A nanobody against the probable Fe(2+)-trafficking protein

The nanobody covered a surface of the probable Fe(2+)-trafficking protein where a loop of acidic residues, phenylalanines and prolines met helices bearing nonpolar side chains, glutamines and lysines. All structures and effects on binding described here came from computation, not experiment.

Target sequence: MKKIYCMKLQKQLEGFDESPFPGPIGQKILKHISKKAWQMWLDRQVMLINEYQLNTFDPKAQTFLKEQMETFLFSKDQEPPPPPGYTETKKNK

Starting nanobody: QVQLVESGGGLVQSGDSLRLSCTASGRISSYDALGWYRQAPGKRRELVADIILGVFKYYADSVKGRFTISRDNTKDTVYLQMNSLKPEDTAVYYCNARNSLLSLRYWGKGTQVTVSS

In silico complex, binder last:
Amino acid sequence: MKKIYCMKLQKQLEGFDESPFPGPIGQKILKHISKKAWQMWLDRQVMLINEYQLNTFDPKAQTFLKEQMETFLFSKDQEPPPPPGYTETKKNK
Amino acid sequence: QVQLVESGGGLVQSGDSLRLSCTASGRISSYDALGWYRQAPGKRRELVADIILGVFKYYADSVKGRFTISRDNTKDTVYLQMNSLKPEDTAVYYCNARNSLLSLRYWGKGTQVTVSS
Repeated sequence: MKKIYCMKLQKQLEGFDESPFPGPIGQKILKHISKKAWQMWLDRQVMLINEYQLNTFDPKAQTFLKEQMETFLFSKDQEPPPPPGYTETKKNK
Repeated sequence: QVQLVESGGGLVQSGDSLRLSCTASGRISSYDALGWYRQAPGKRRELVADIILGVFKYYADSVKGRFTISRDNTKDTVYLQMNSLKPEDTAVYYCNARNSLLSLRYWGKGTQVTVSS
């Protein structure tokens, strides 16, 4: 189990032993993206396909998804933590 | 685990077309990458074409515009359509299925493609 510094999640996490994607982008993923971040992209890809009703055989949809993948994995923009005012609703027992 | 069986190879002449098939003993939708590799005599195995995450297609530069990868999930089969074949395409072609999150990789036994001038 190889740990790498995951650029997306900004901590040491399990990475890949072989690139999950070919070419130069695949080498970036191998070096900088954890399996956890990759799973988050897989989940996001499903959401995007459903939200935009994408035909995954359409080259325009494929290009869109590739751009979304690259932005999601390598952009500085991270999904923020829950709002500071969010509180747990559990009763004390 | 999954068994992959390639077919459709053979001897053809330069300029001809061939279609390779790879039939899986299990659900190909269970894998996040499906692809074709080839190995010519005295050379290392090289990636020819991939389908990644069911969406992204990749082709080696040497085959772009001539080869097309596709799949049929209902038949658990991956295809490689090879057009405008050249002698340098001569190789054993291997089907490959991967699940990268589980570090699982499966190879077929290969099918020979020979392109004469």

Residues were numbered sequentially along each chain, not by an antibody scheme. At the start, the binder's CDR2 loop lay against the target's helices, Phe21 and Pro22, while CDR3 met target Lys35, Trp38 and the stretch from Phe16 to Pro20.

The first candidate combined Ser100His and Ser103Asp in CDR3. Ser100 had rested against target Phe16 and Pro20, and Ser103 had hydrogen-bonded to target Lys35. The pair was predicted to strengthen binding and became the working design. His100 kept the serine's partners, reached target Glu18 and hydrogen-bonded to the backbone of target Ser19. Asp103 formed a salt bridge with Lys35, though it sat near the target's like-charged Glu14 and Asp17. Either the broader contact or the charge pairing could have explained the gain.

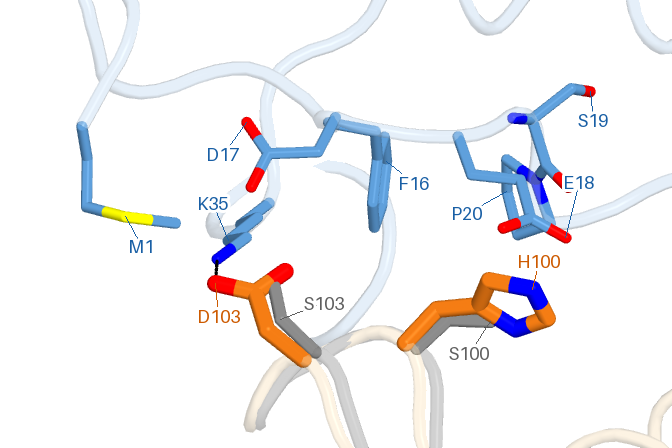
Ser100His and Ser103Asp near target Phe16, Ser19, Pro20 and Lys35, with old side chains gray, new ones orange and target residues blue. In every panel, a dashed line is a polar contact in that particular model; some don't hold up in repeat predictions, and the text doesn't count them.

His100Pro and Asp103Glu next replaced the histidine on the target loop and the aspartate paired with Lys35. Predicted affinity increased, and both mutations were kept. Pro100 touched only target Phe16 and Pro20, Glu103 retained the salt bridge and its acidic neighbors, and binder Leu101 reached target Leu42. Proline may have stiffened CDR3, or the longer acid may have met Lys35 more comfortably.

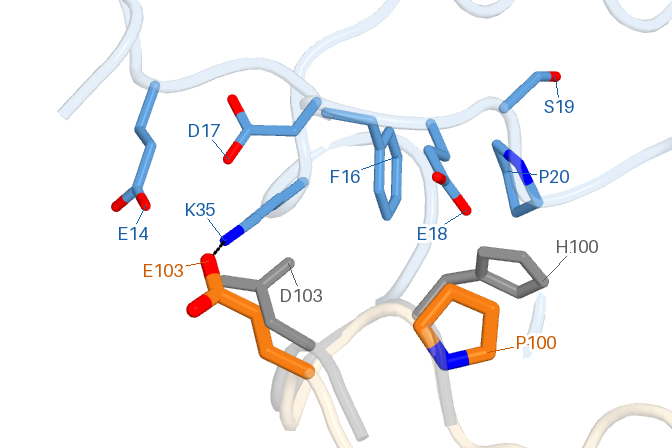
His100Pro and Asp103Glu near target Phe16, Pro20 and Lys35.

In CDR2, Tyr58Lys replaced a ring lying against target Pro22 and Gly23. This candidate ranked far worse and was dropped. It could not be placed reliably on the target, so its contacts were uncertain. Aromatic rings stack well on proline, and a flexible, charged lysine was probably a poor substitute.

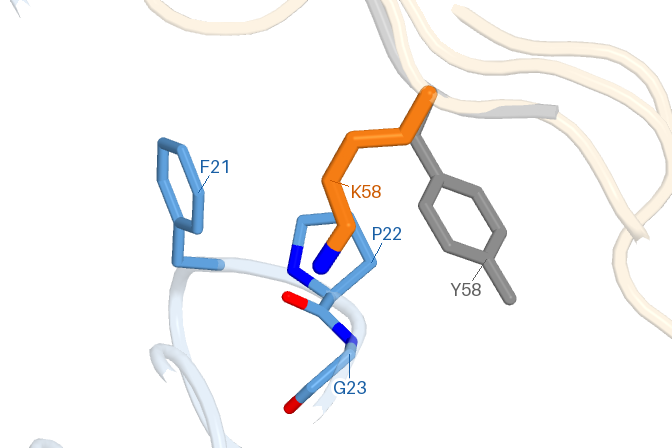
Tyr58Lys, overlaid on the earlier design's pose, near target Phe21, Pro22 and Gly23.

Ala33Arg changed a CDR1 residue that had made no consistent contact with the target. The modelled interface improved, and the arginine joined the working design. It lay against target Pro20, Phe21 and Pro22 and hydrogen-bonded to the Ser19 backbone. Binder Arg98 gained a salt bridge with target Glu18, while binder Leu101 lost target Gln39 and Leu42. The longer side chain probably helped by reaching a loop that alanine could not.

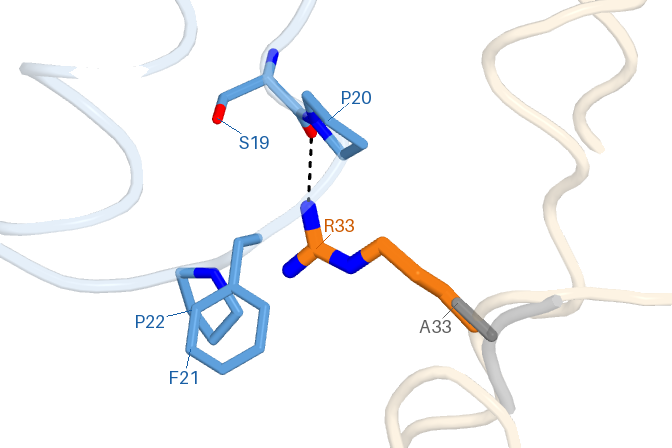
Ala33Arg beside target Ser19, Pro20, Phe21 and Pro22.

Another candidate paired Tyr58Glu, at the contact with target Pro22, with Arg105Asn in CDR3, where the arginine had formed a salt bridge with target Glu18. It was predicted to weaken binding and was set aside. Glu58 still touched Pro22, but Asn105 had no lasting partner, and binder Arg33 lost its hold on target Ser19 and Pro20. Losing the ring, the salt bridge or both could have been responsible.

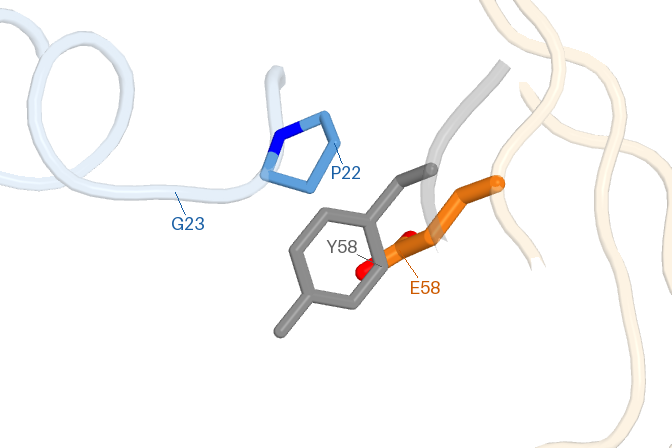
Tyr58Glu beside target Pro22 and Gly23.

Tyr31Phe removed a hydroxyl from a CDR1 residue with no regular target partner. Predicted affinity was essentially unchanged, and the tyrosine stayed. Phenylalanine did not engage the target either, which likely explained the indifference.

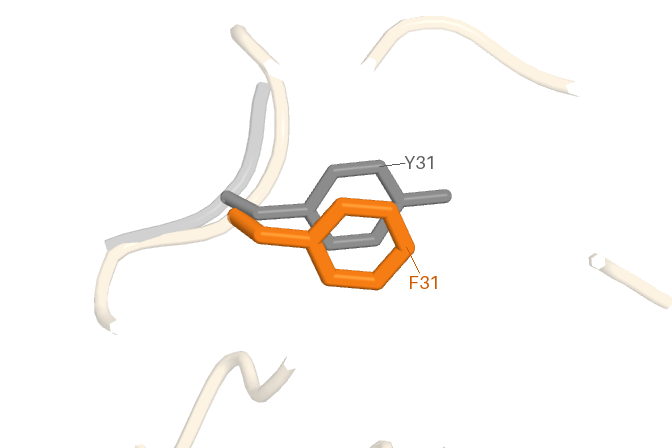
Tyr31Phe, with no target residue near enough to show.

Tyr58Ile put a branched, nonpolar side chain in place of the ring on target Pro22. The modelled interface deteriorated sharply, so the mutation was discarded. Isoleucine still met Pro22, while binder Arg33 lost target Pro20. Nonpolar character alone apparently could not replace the tyrosine's broad, flat face.

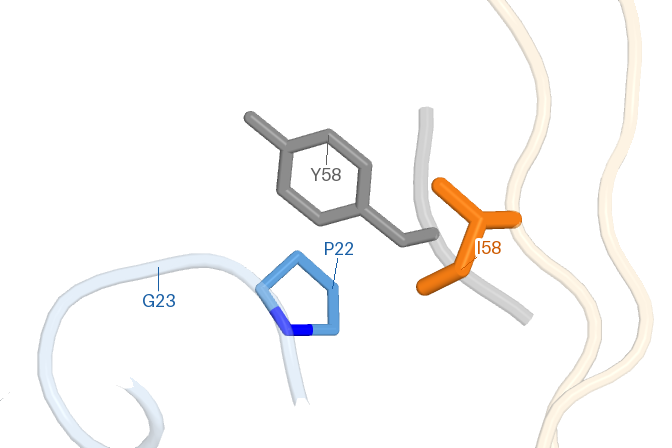
Tyr58Ile beside target Pro22 and Gly23.

Gly54Phe and Phe56Trp enlarged two CDR2 residues. Gly54 had lacked a stable contact, whereas Phe56 had nestled against target Phe21, Leu65 and Lys66. Together they were predicted to diminish binding, and neither was kept. Phe54 only grazed target Thr56. Trp56 kept the old partners and added target Gln45 and Gln62, hydrogen-bonding to the latter's backbone, while binder Arg33 lost target Pro22. The contacts did not readily explain the decline; crowding or the loss of glycine's backbone freedom may have contributed.

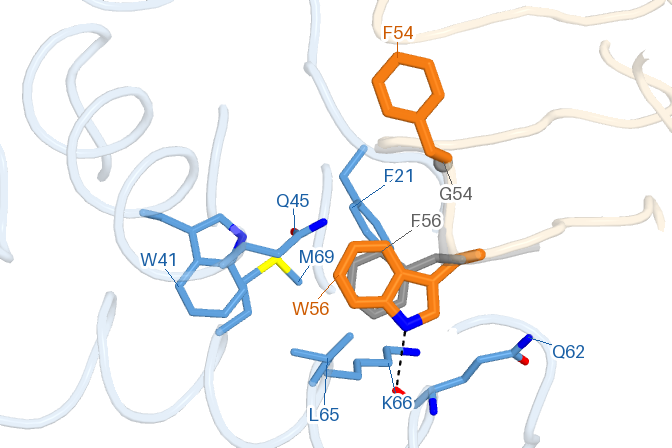
Gly54Phe and Phe56Trp near target Phe21, Gln45, Gln62, Leu65 and Lys66.

Ser30Asp introduced a charge at a CDR1 position that had not engaged the target. The candidate ranked about level with the working design and was not adopted. The aspartate also found no partner, probably lying too far away to matter.

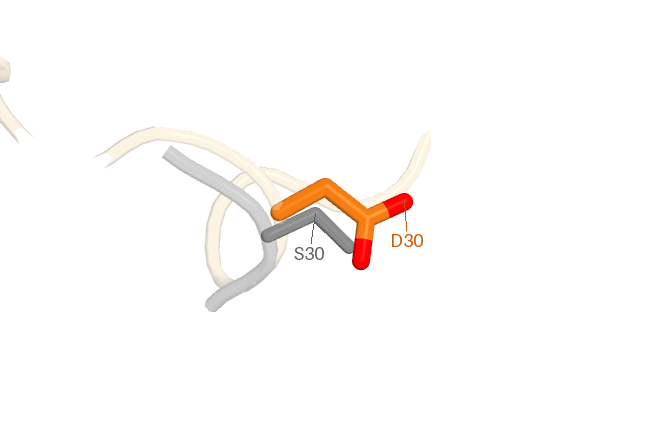
Ser30Asp, with no target residue within drawing range.

Arg33Leu replaced the arginine that spanned target Pro20 to Pro22 and bonded to the Ser19 backbone. Predicted binding held steady, and Arg33 remained. Leucine touched only Pro20, suggesting that filling the space beside this proline mattered more than the charge or hydrogen bond.

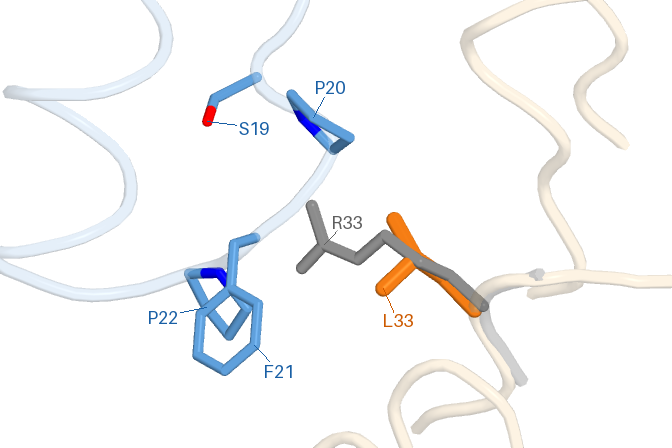
Arg33Leu beside target Ser19, Pro20, Phe21 and Pro22.

Leu102Glu altered a CDR3 residue with no persistent target contact. It was predicted to boost binding and was carried forward. Glu102 likewise had no steady partner, although binder Leu101 regained target Gln39 and binder Arg33 lost target Pro22. The contacts offered no clear explanation; an indirect effect on the shape of CDR3 was one possibility.

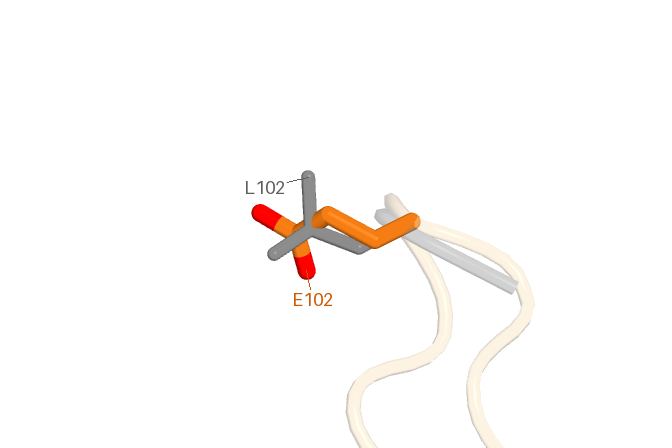
Leu102Glu, with no target residue close enough to appear.

Val55Thr in CDR2 came together with Glu103Leu in CDR3. The valine had sat among target Thr56, Gln62 and Leu65, and the glutamate had touched target Asp17 and paired with Lys35. Predicted affinity decreased steeply, and the working design stood. The binder shifted on the target, leaving Thr55 only faint contact with the valine's partners and Gln45, while Leu103 merely brushed Asp17. The lost salt bridge and the added polarity beside Leu65 were both plausible causes.

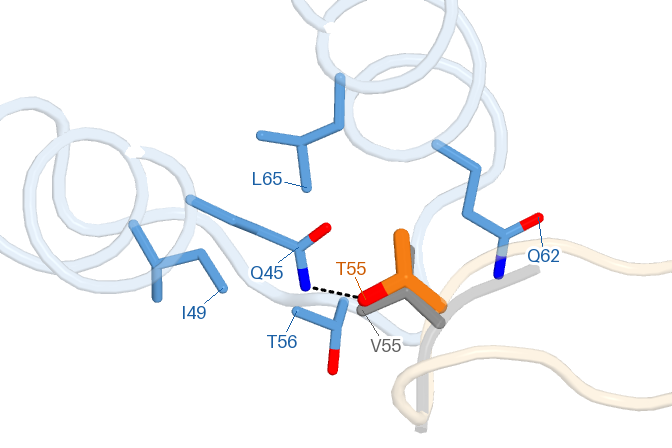
Val55Thr near target Gln45, Thr56, Gln62 and Leu65.

Val55Ser and Arg105His changed the same valine and the arginine paired with target Glu18. This combination ranked far worse and was rejected. Ser55 touched target Thr56 and hydrogen-bonded through its own backbone to Gln62, but no longer reached Leu65. His105 scarcely met Glu18. Reduced nonpolar contact, the missing salt bridge or both probably accounted for the drop.

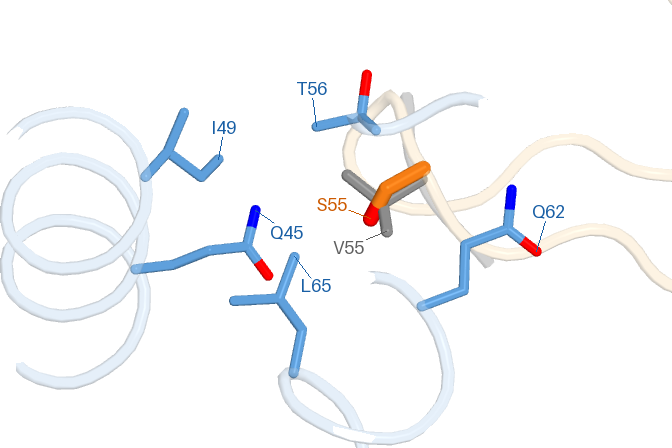
Val55Ser near target Thr56, Gln62 and Leu65.

Val55Tyr, on its own, placed a ring where valine had met target Thr56, Gln62 and Leu65. The modelled interface was neither better nor worse, so valine was retained. Tyrosine kept those partners and hydrogen-bonded to target Gln45, but binder Leu53 lost its contacts with Gln45 and Trp38. The gain and loss may have cancelled.

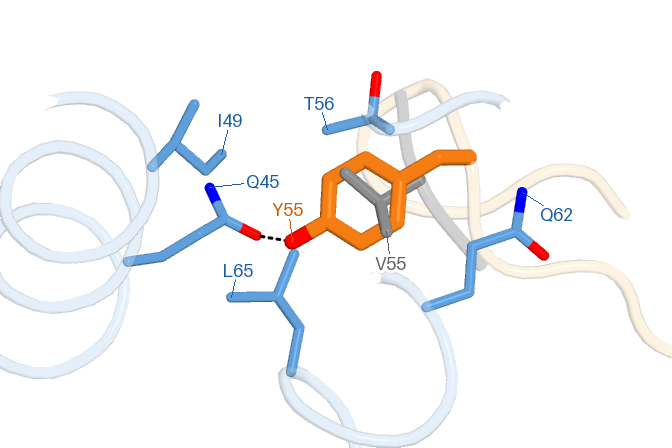
Val55Tyr near target Gln45, Thr56, Gln62 and Leu65.

Tyr58Lys was then tried in the updated working design, where the ring again covered target Pro22 and Gly23. It was predicted to weaken binding greatly and was not kept. This time lysine could be placed against Pro22, but it missed Gly23, and the binder's framework residue Leu47 lost Pro22. The tyrosine seemed to support the packing around that proline.

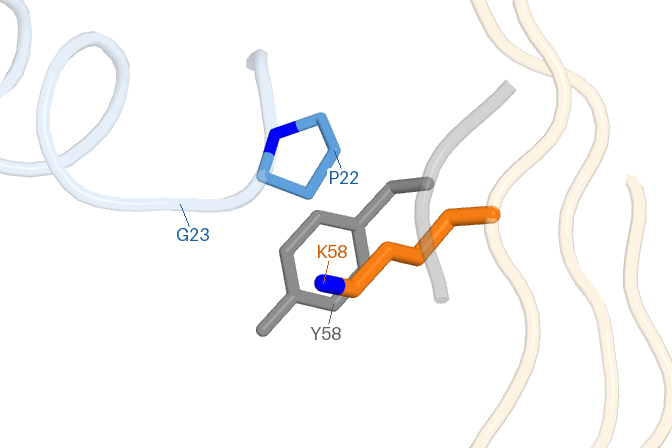
Tyr58Lys beside target Pro22 and Gly23.

Tyr58Gln exchanged the same ring on Pro22 and Gly23 for a neutral amide. The modelled interface deteriorated markedly, and tyrosine stayed. Glutamine touched only Pro22, while binder Leu47 lost that proline and binder Arg33 lost target Pro20. This pointed to the missing ring, more than any introduced charge, as the likely problem at this position.

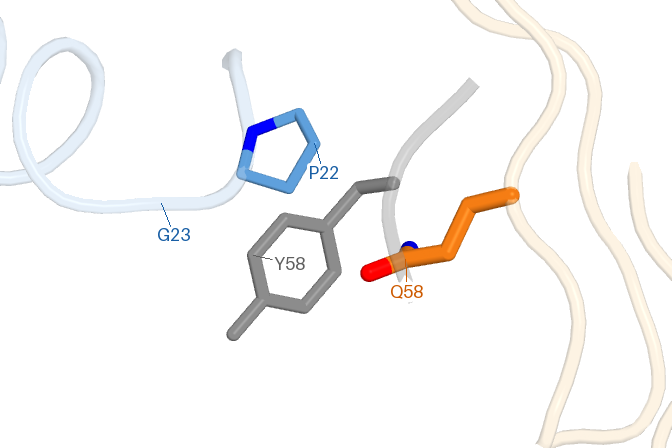
Tyr58Gln beside target Pro22 and Gly23.

The best design overall carried Ala33Arg, Ser100Pro, Leu102Glu and Ser103Glu. It ranked far better than the starting nanobody, and its interface was predicted with confidence.

Final nanobody: QVQLVESGGGLVQSGDSLRLSCTASGRISSYDRLGWYRQAPGKRRELVADIILGVFKYYADSVKGRFTISRDNTKDTVYLQMNSLKPEDTAVYYCNARNPLEELRYWGKGTQVTVSS

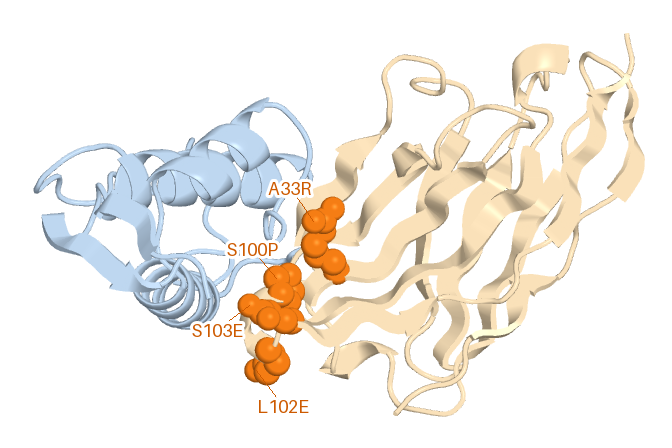
The whole final complex, with the target pale blue, the binder pale orange and side chains that differ from the start as orange spheres.

Taken together, the predictions favored a binder that closely covered the target's Pro20 to Gly23 loop. That meant tyrosine at binder position 58, where every replacement tried was nonaromatic and fared worse, and a side chain at 33 long enough to reach Pro20, such as arginine or leucine. Binder Leu53, Val55, Phe56 and Leu101 supplied nonpolar contact with the helices, although 53 and 101 were never varied and 55 also accepted tyrosine. In CDR3, the favored arrangement had Pro100 against target Phe16 and Pro20, an acid at 103 facing target Lys35, Arg105 facing target Glu18, and glutamate at 102 for unclear reasons. On the less certain evidence of paired mutations, the predictions argued against small polar residues at 55, added bulk at both 54 and 56, and giving up the salt bridges at 103 or 105.